The target was a lipopolysaccharide-assembly protein from Candidatus Ornithobacterium hominis, or possibly one domain of it: MLFWNCYTFTGSSLDERYQTVNIMMFPNYAPLQNPKLSQQFTEDLKLRFDQRTRMSLTNTDEANIIISGEITNYNVTPVNIVSGDRAAKNRLTITIKVDYINNVEEDKGFTKSYSQYEDFEANQSLDMVEDEMVQEINQKLIDLIYNDIVADW

The starting design was a 71-residue minibinder: SSPEYRMALLAQLTRNSFPAYGENLKERKEAADAGDDEEVAEIDKVNEGIAKSVEMSIEDFQRAYQRWLAQ

Here is the predicted structure of the unmutated complex.
């Protein structure tokens, strides 16, 4: 009875030893602190694991895997423009350090920094486009992080 | 977002834009000296875009650039 209401299969090649995941809040330690980023990234990462695996989210250090880390950079800068191509663009870059502990296969844990960006036209107000770009950057970061963690499952 | 965060975000982009603006001004002078009016106009368009992205007039942006150089 409970079995029938529990799962949408995602096609994951999940090893059955991986049943629980603890995804801790990612604090924002970037010099420039977007006030929404920590919560948005953390919740979107949790959602990716909840939607794509059979794993249960937990709050214990005894979880089969533990994912933590921090936001380390948030930087907006122009893309340098050289003669010939005059499209003025700016780039928003987010960098996140991830600490992955594997309590099932202890040699599979790692610490790795991830950096992704979105470009926007110089004639666009950053205030107008920032939220959409952050959402897109977070999904690109989460794609890389998720794939790195689940690659050998 | 808070007014303080918004000001910090725009200030970061403004400061980060000054080196590229300086290079564009050098290229503009070279184009002007060569009589290349079309290139001058294209560079002016790019520079107006830089100022717009930080919500400044080009005149205010140029003044901010000069203050940055004076440091």
């Amino acid at each position: 009875m409970l079995f029938w209401n529990c799962y949408t299969f995602t096609g994951s090649s999940l090893d059955e030893r991986y049943q629980t995941v603890n995804i801790m809040m990612f604090p924002n330690y970037a010099p420039l602190q977007n006030p929404k980023l920590s919560q948005q990234f953390t919740e979107d990462l949790k959602l990716r694991f909840d939607q794509r695996t059979r794993m249960s989210l937990t709050n214990t250090d005894e979880a089969n895997i533990i994912i933590s880390g921090e936001i380390t950079n948030y930087n907006v800068t122009p893309v340098n423009i050289v003669s010939g191509d005059r499209a003025a663009k700016n780039r928003l870059t987010i960098t996140i350090k991830v600490d992955y502990i594997n309590n099932v296969e202890e040699d599979k844990g790692f610490t790795k920094s991830y950096s992704q960006y979105e470009d926007f036209e110089a004639n666009q107000s950053l205030d107008m486009v920032e939220d959409e770009m952050v959402q897109e950057i977070n999904q690109k970061l989460i794609d890389l992080i998720y794939n790195d963690i689940v690659a050998d499952w | 977002s808070s007014p303080e965060y918004r000001m910090a975000l725009l200030a970061q982009l403004t400061r980060n834009s000054f080196p590229a603006y300086g290079e564009n001004l050098k290229e503009r002078k070279e184009a002007a000296d060569a009589g290349d009016d079309e290139e001058v106009a294209e560079i002016d368009k790019v520079n107006e875009g830089i100022a717009k992205s930080v919500e400044m007039s080009i005149e205010d942006f140029q003044r901010a650039y000069q203050r940055w150089l004076a440091q």

The site centred on a strand of the target running from Y74 to P78, with N90 nearby. Around it lay a loop spanning L32 to P35, a loop carrying R86, and a loop from A122 to S125 that led into a helix bearing L126, D127 and E130. The binder's first helix faced the strand, the L32 loop and the target's helix, while its second reached toward R86 and the A122 loop. All structures and binding outcomes here came from computation, and none was measured. Each mutant was built on the working design, the best so far, and compared with it.

The first mutant combined E39D and E55W, and its predicted affinity was lower. The shorter D39 kept the salt bridge to the target's R86. E55 had sat near the like-charged D127, and tryptophan removed that pairing and packed against S125. Neither change looked harmful, so the contacts did not explain the drop.

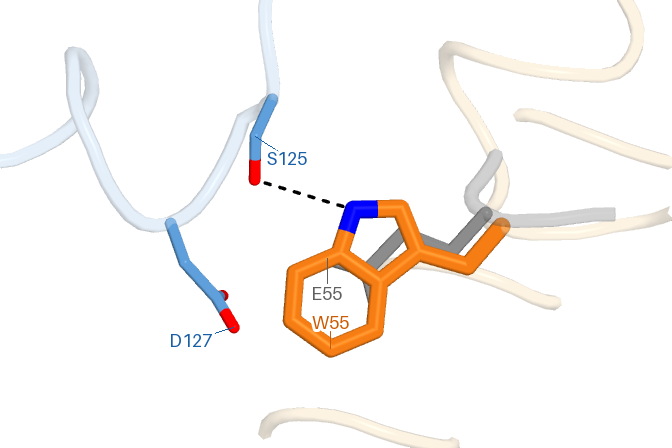
E55W beside the target's S125 and D127, with the old side chain in gray, the new one in orange and target residues in blue. In every panel, a dashed line is a polar contact in that particular model; a bond that most other predictions lack is treated as absent in the text.

With Y5H, Q12R and E55W together, predicted affinity was far lower, and the binder found no reliable placement. Y5 had lain against the target's L32 to P35 loop and hydrogen bonded to N34, Y74 and E130, a spread that a smaller histidine might struggle to cover. Q12 had hydrogen bonded to N75 and the backbone of V76, and arginine is both longer and charged. Either loss could have mattered, as could the tryptophan.

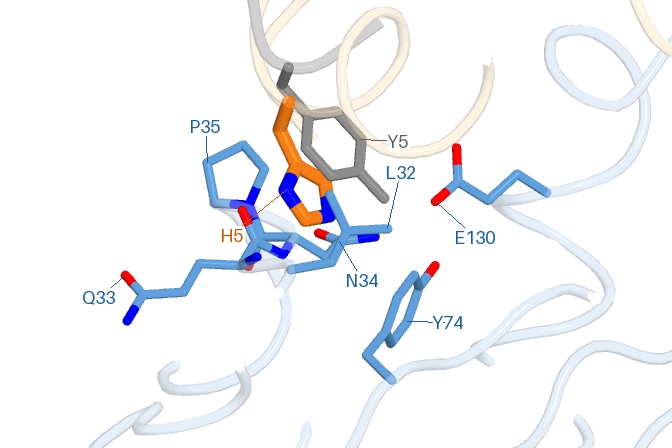
Y5H laid onto the earlier design's pose, with the target's L32 to P35, Y74 and E130.

I43E with S53D scored far below the working design and gave no dependable pose. I43 had only grazed the target's R86, but S53 had fitted against A122 and hydrogen bonded to N90. A charged aspartate may have been hard to accommodate in the serine's place, although its effect could not be separated from that of I43E.

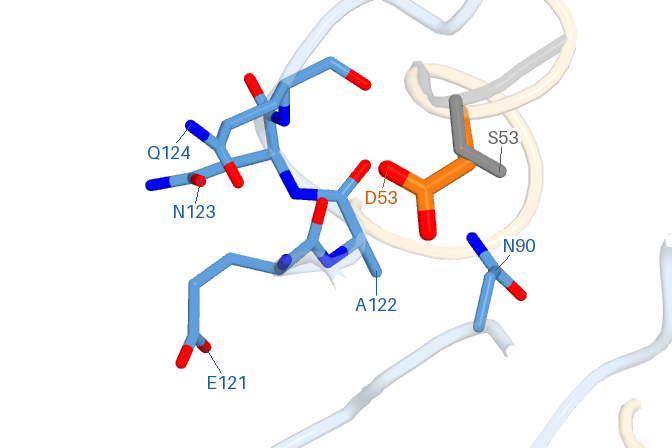
S53D laid onto the earlier design's pose, with the target's N90 and E121 to Q124.

Next came A8V and Q12N, for which predicted affinity was again far lower and the pose uncertain. A8 had made only glancing contact with the target's L32. Asparagine keeps glutamine's amide on a chain one carbon shorter, so it may have fallen short of N75 and V76. A branched valine within the helix could also have contributed.

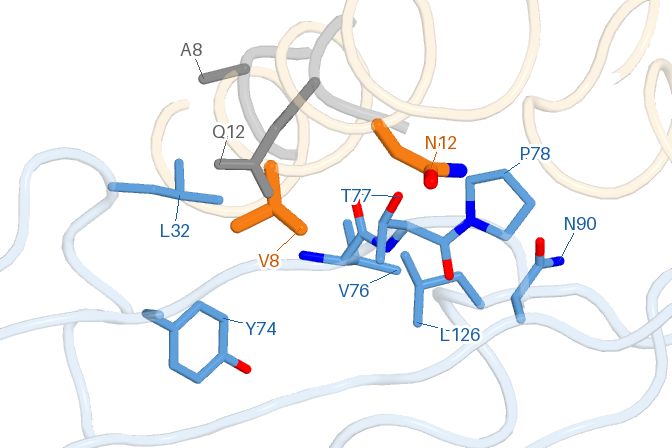
Q12N and A8V laid onto the earlier design's pose, with target residues including L32, Y74 and V76.

The Y5K and L13V mutant scored far below the working design, with no well-defined complex. Lysine took away the ring that had rested on the target's L32 to P35 loop. Valine shortened a side chain that had packed against V76, T77 and N90. Together they plausibly weakened the first helix's hold on both loop and strand.

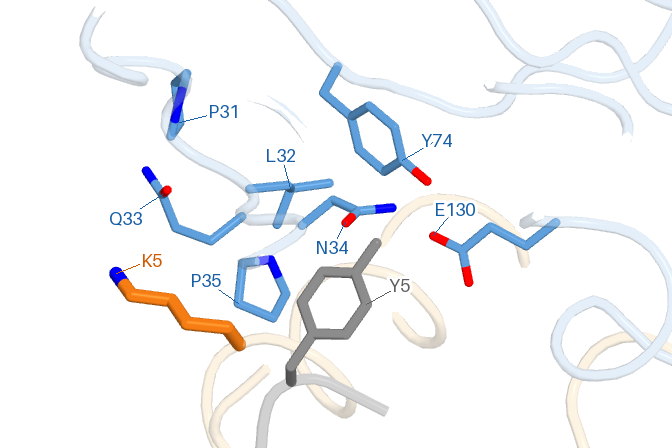
Y5K with the target's P31 to P35, Y74 and E130.

Predicted affinity was also far lower for R6E with Q12K, which could not be placed with confidence. R6 had formed a salt bridge with the target's D127, so glutamate would have turned attraction into repulsion. Lysine at position 12 can donate hydrogen bonds but cannot accept them as glutamine does, which may have suited the strand poorly.

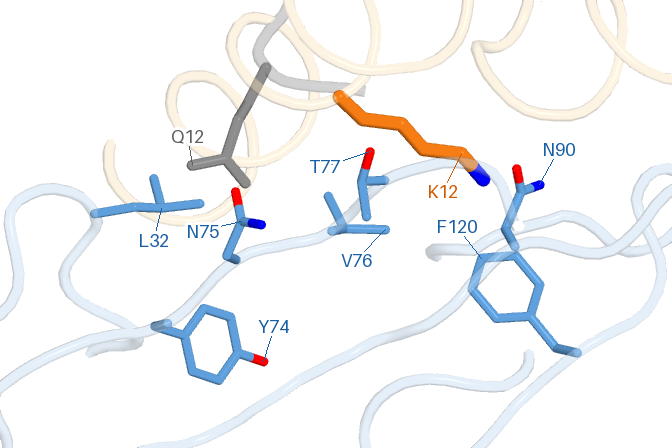
Q12K laid onto the earlier design's pose, with target residues including L32, N75 and V76.

Q12V paired with E42R scored below the working design. V12 only brushed the target's L32, N75 and V76, and the glutamine's hydrogen bonds were gone. E42 had packed against R86, whereas R42 skimmed S83 to D85. The binder also lost the contacts of E39 and V46 with R86, and of L9 with L32. An added positive charge may have disturbed the R86 loop while the valine loosened the grip on the strand.

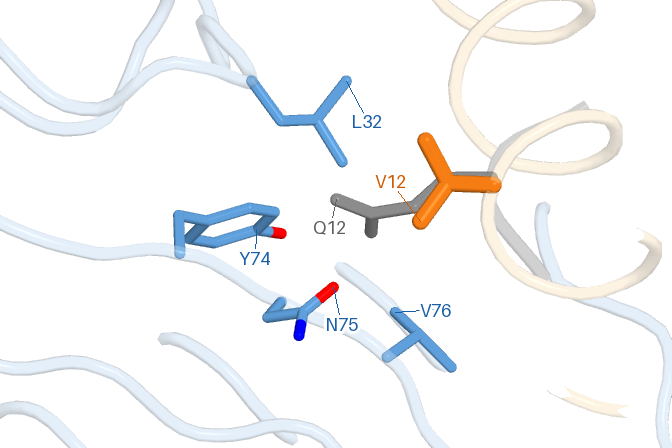
Q12V with the target's L32, Y74, N75 and V76.

Combining R6E, L13K and I43L left predicted affinity far lower and the pose unresolved. Besides reversing the charge that had faced the target's D127, this mutant put a charged lysine where leucine had covered V76 and T77. Both seemed likelier causes than the mild swap at position 43, though none was isolated.

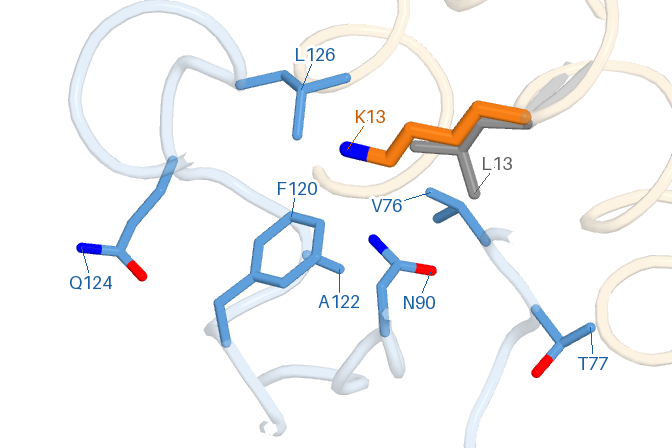
L13K with target residues including V76, T77, N90 and L126.

R6M with A8L scored about level with the working design. Methionine gave up the salt bridge but still packed against the target's D127. L8 touched L32 as lightly as alanine had, and L9 picked up a contact with Y74. The salt bridge therefore appeared dispensable, at least in this combination. The starting sequence remained the working design.

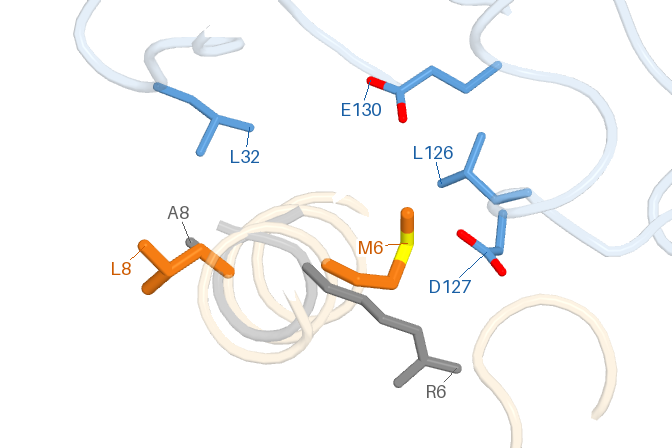
R6M and A8L with the target's L32, L126, D127 and E130.

For K52I with M56L, predicted affinity was higher. I52 packed against the target's N123 as lysine had, and L56 joined it there, where methionine had made no consistent contact. Elsewhere, the binder's A20 and I50 settled against P78 and its D60 hydrogen bonded to S125, while Q12 lost its bond to N75. The compact hydrophobic pair may have seated the second helix more closely. This mutant became the working design.

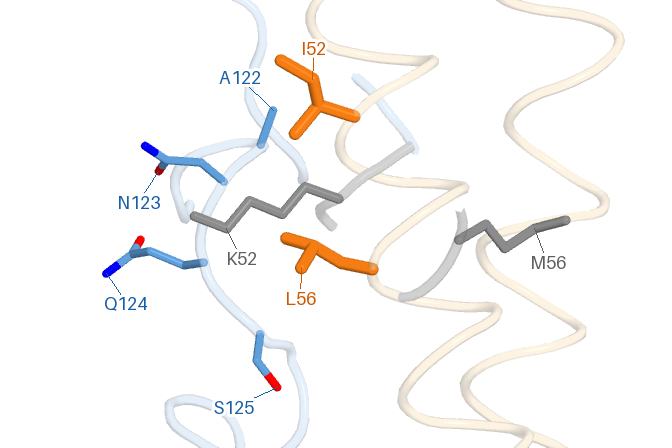
K52I and M56L with the target's A122 to S125.

Changing the same positions again, with I52M and L56F, lowered predicted affinity. M52 still packed against the target's N123, but F56 made no lasting contact. I50 lost P78 and D60 lost its bond to S125, although Q12 regained N75. As with methionine before it, phenylalanine at position 56 apparently fitted this loop less well than leucine.

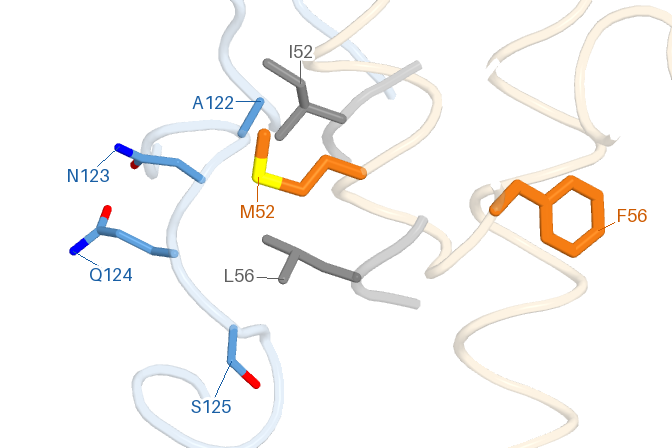
I52M and L56F with the target's A122 to S125.

V46A and Q62R together scored above the working design. Valine had lightly touched the target's N80, R86 and A88, and alanine did much the same while also brushing A87. Position 62 made no regular contact with the target as either residue. The contacts offered no clear reason for the gain, but both mutations were carried forward.

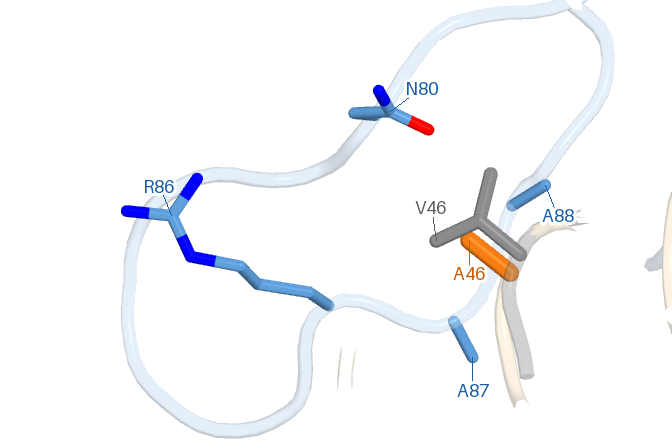
V46A with the target's N80, R86, A87 and A88.

Predicted affinity was higher with S2P, L9V and L13F. F13 kept leucine's contacts with the target's V76, T77 and N90 and extended them to P78. The smaller V9 held on to L32 but let go of L126, and P2 grazed P35 where serine had made no steady contact. The binder's S1 gained a hydrogen bond to D127, while Y5 lost those to N34 and Y74. Broader coverage of the strand by the aromatic ring was a plausible cause, though it was not tested alone. All three mutations entered the working design.

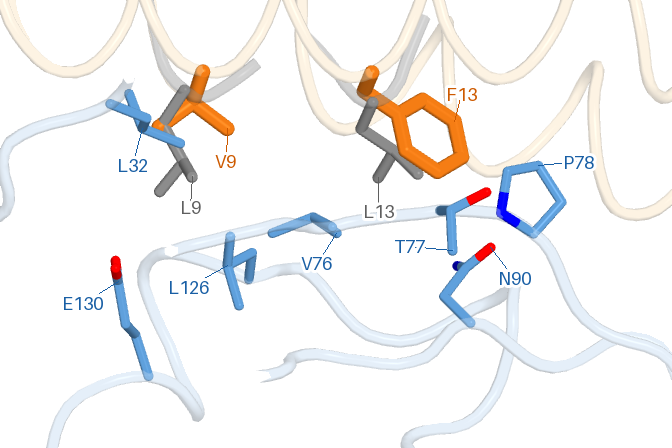
L13F and L9V with target residues including L32, V76, T77, P78 and N90.

The mutant carrying Y5K, R6Y and S17R scored far below the working design and had no trustworthy pose. It gave up the ring of Y5 on the target's L32 loop, along with the salt bridges that R6 now made to both D127 and E130. It also put a long, charged residue where S17 had only just reached P78. Any of these could have unsettled the first helix.

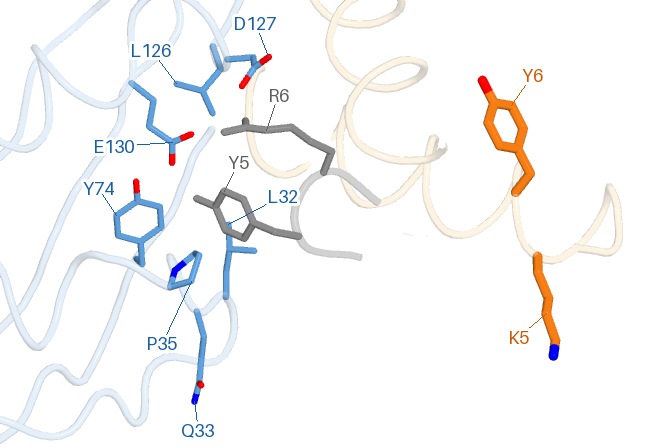
Y5K and R6Y laid onto the earlier design's pose, with target residues including L32, P35, D127 and E130.

With Y5L and F13L, predicted affinity was far lower and the placement unreliable. Leucine at position 13 had supported a pose in earlier designs, which pointed suspicion at position 5. There, leucine kept some hydrophobic bulk but offered neither a flat ring for the target's loop nor a hydroxyl for E130.

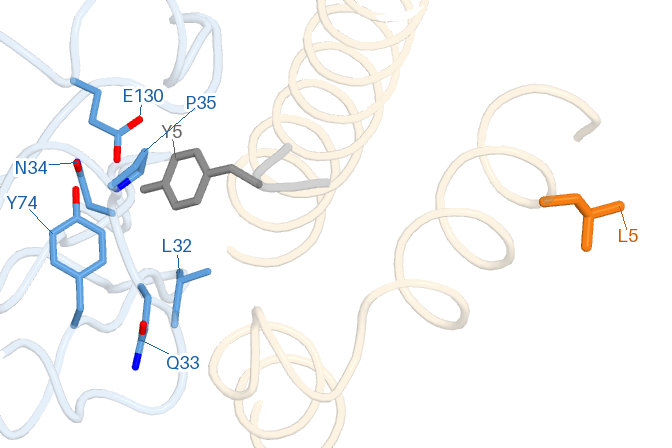
Y5L laid onto the earlier design's pose, with the target's L32 to P35, Y74 and E130.

E27Y, G49L and D60Q as a set scored far below the working design. Y27 gave up a salt bridge to the target's R86 and found no replacement. L49 packed against A88, which glycine had scarcely touched. Q60 kept the hydrogen bond to S125 and removed a like charge near D127, but lost the bond to that residue's backbone. I52 and L56 both came away from N123, and S1 from D127. Y5 regained its bonds to N34 and Y74, and V9 reached L126, without making up the difference. The bulk at position 49 may have propped the second helix away from the target.

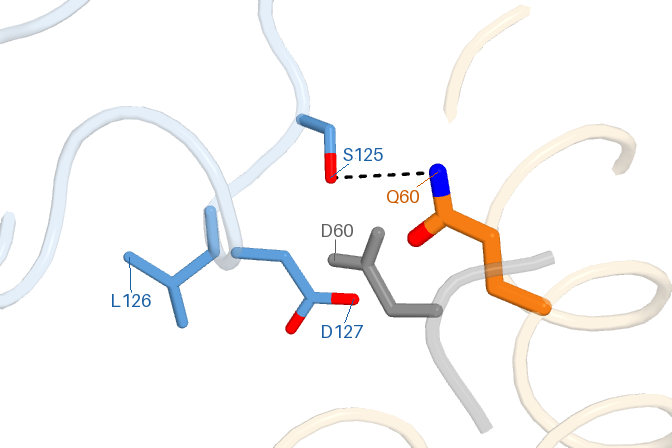
D60Q with the target's S125, L126 and D127.

A46V and I52K restored two starting residues, and predicted affinity was essentially unchanged. V46 packed against the target's V82, where alanine had been grazing N80, and K52 lay against N123 as isoleucine had. This hinted that the earlier gains owed more to M56L and Q62R, although offsetting effects were possible. The working design was kept.

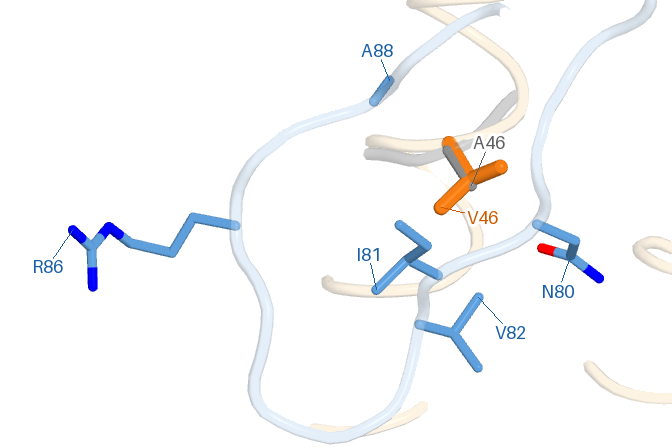
A46V with target residues including N80, V82, R86 and A88.

The best design overall carried S2P, L9V, L13F, V46A, K52I, M56L and Q62R. It had a confidently modelled interface and a far higher predicted affinity than the start: SPPEYRMAVLAQFTRNSFPAYGENLKERKEAADAGDDEEVAEIDKANEGIAISVELSIEDFRRAYQRWLAQ

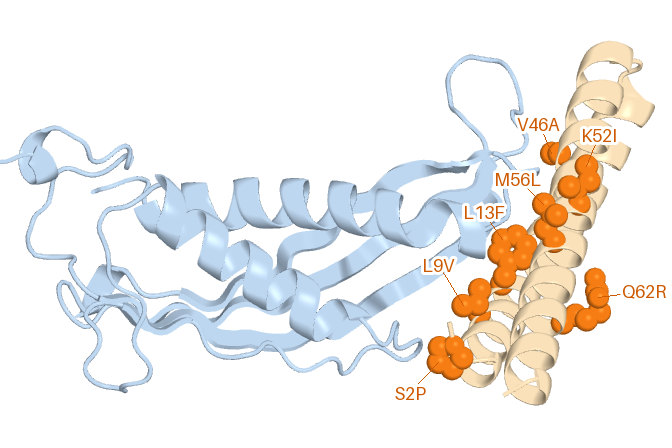
The final complex, with the target in pale blue, the binder in pale orange and side chains that differ from the start as orange spheres.

Since mutations always came in groups, the lessons for single positions remained inferences. On the binder's first helix, the predictions favored tyrosine at position 5, lying on the target's L32 to P35 loop and bonding to E130. They also favored glutamine at 12, which hydrogen bonded to the strand around N75 and V76 alongside the unmutated N16. Every mutant that replaced Y5 or Q12 scored lower. Position 13 suited a large hydrophobic side chain over V76 and T77, with phenylalanine also reaching P78. Position 6 accepted arginine or methionine against D127.

On the second helix, the predictions favored a small polar S53 beside the target's N90 and A122, leucine at 56 against N123, and D60 bonding to S125 and the backbone of D127. The binder's acidic E27, E39 and E42 surrounded the target's R86, while positions 46 and 52 appeared more forgiving. The predictions argued against negative charge at 6 or 53, positive charge at 13 or 42, and added bulk at 49 or an aromatic ring at 56.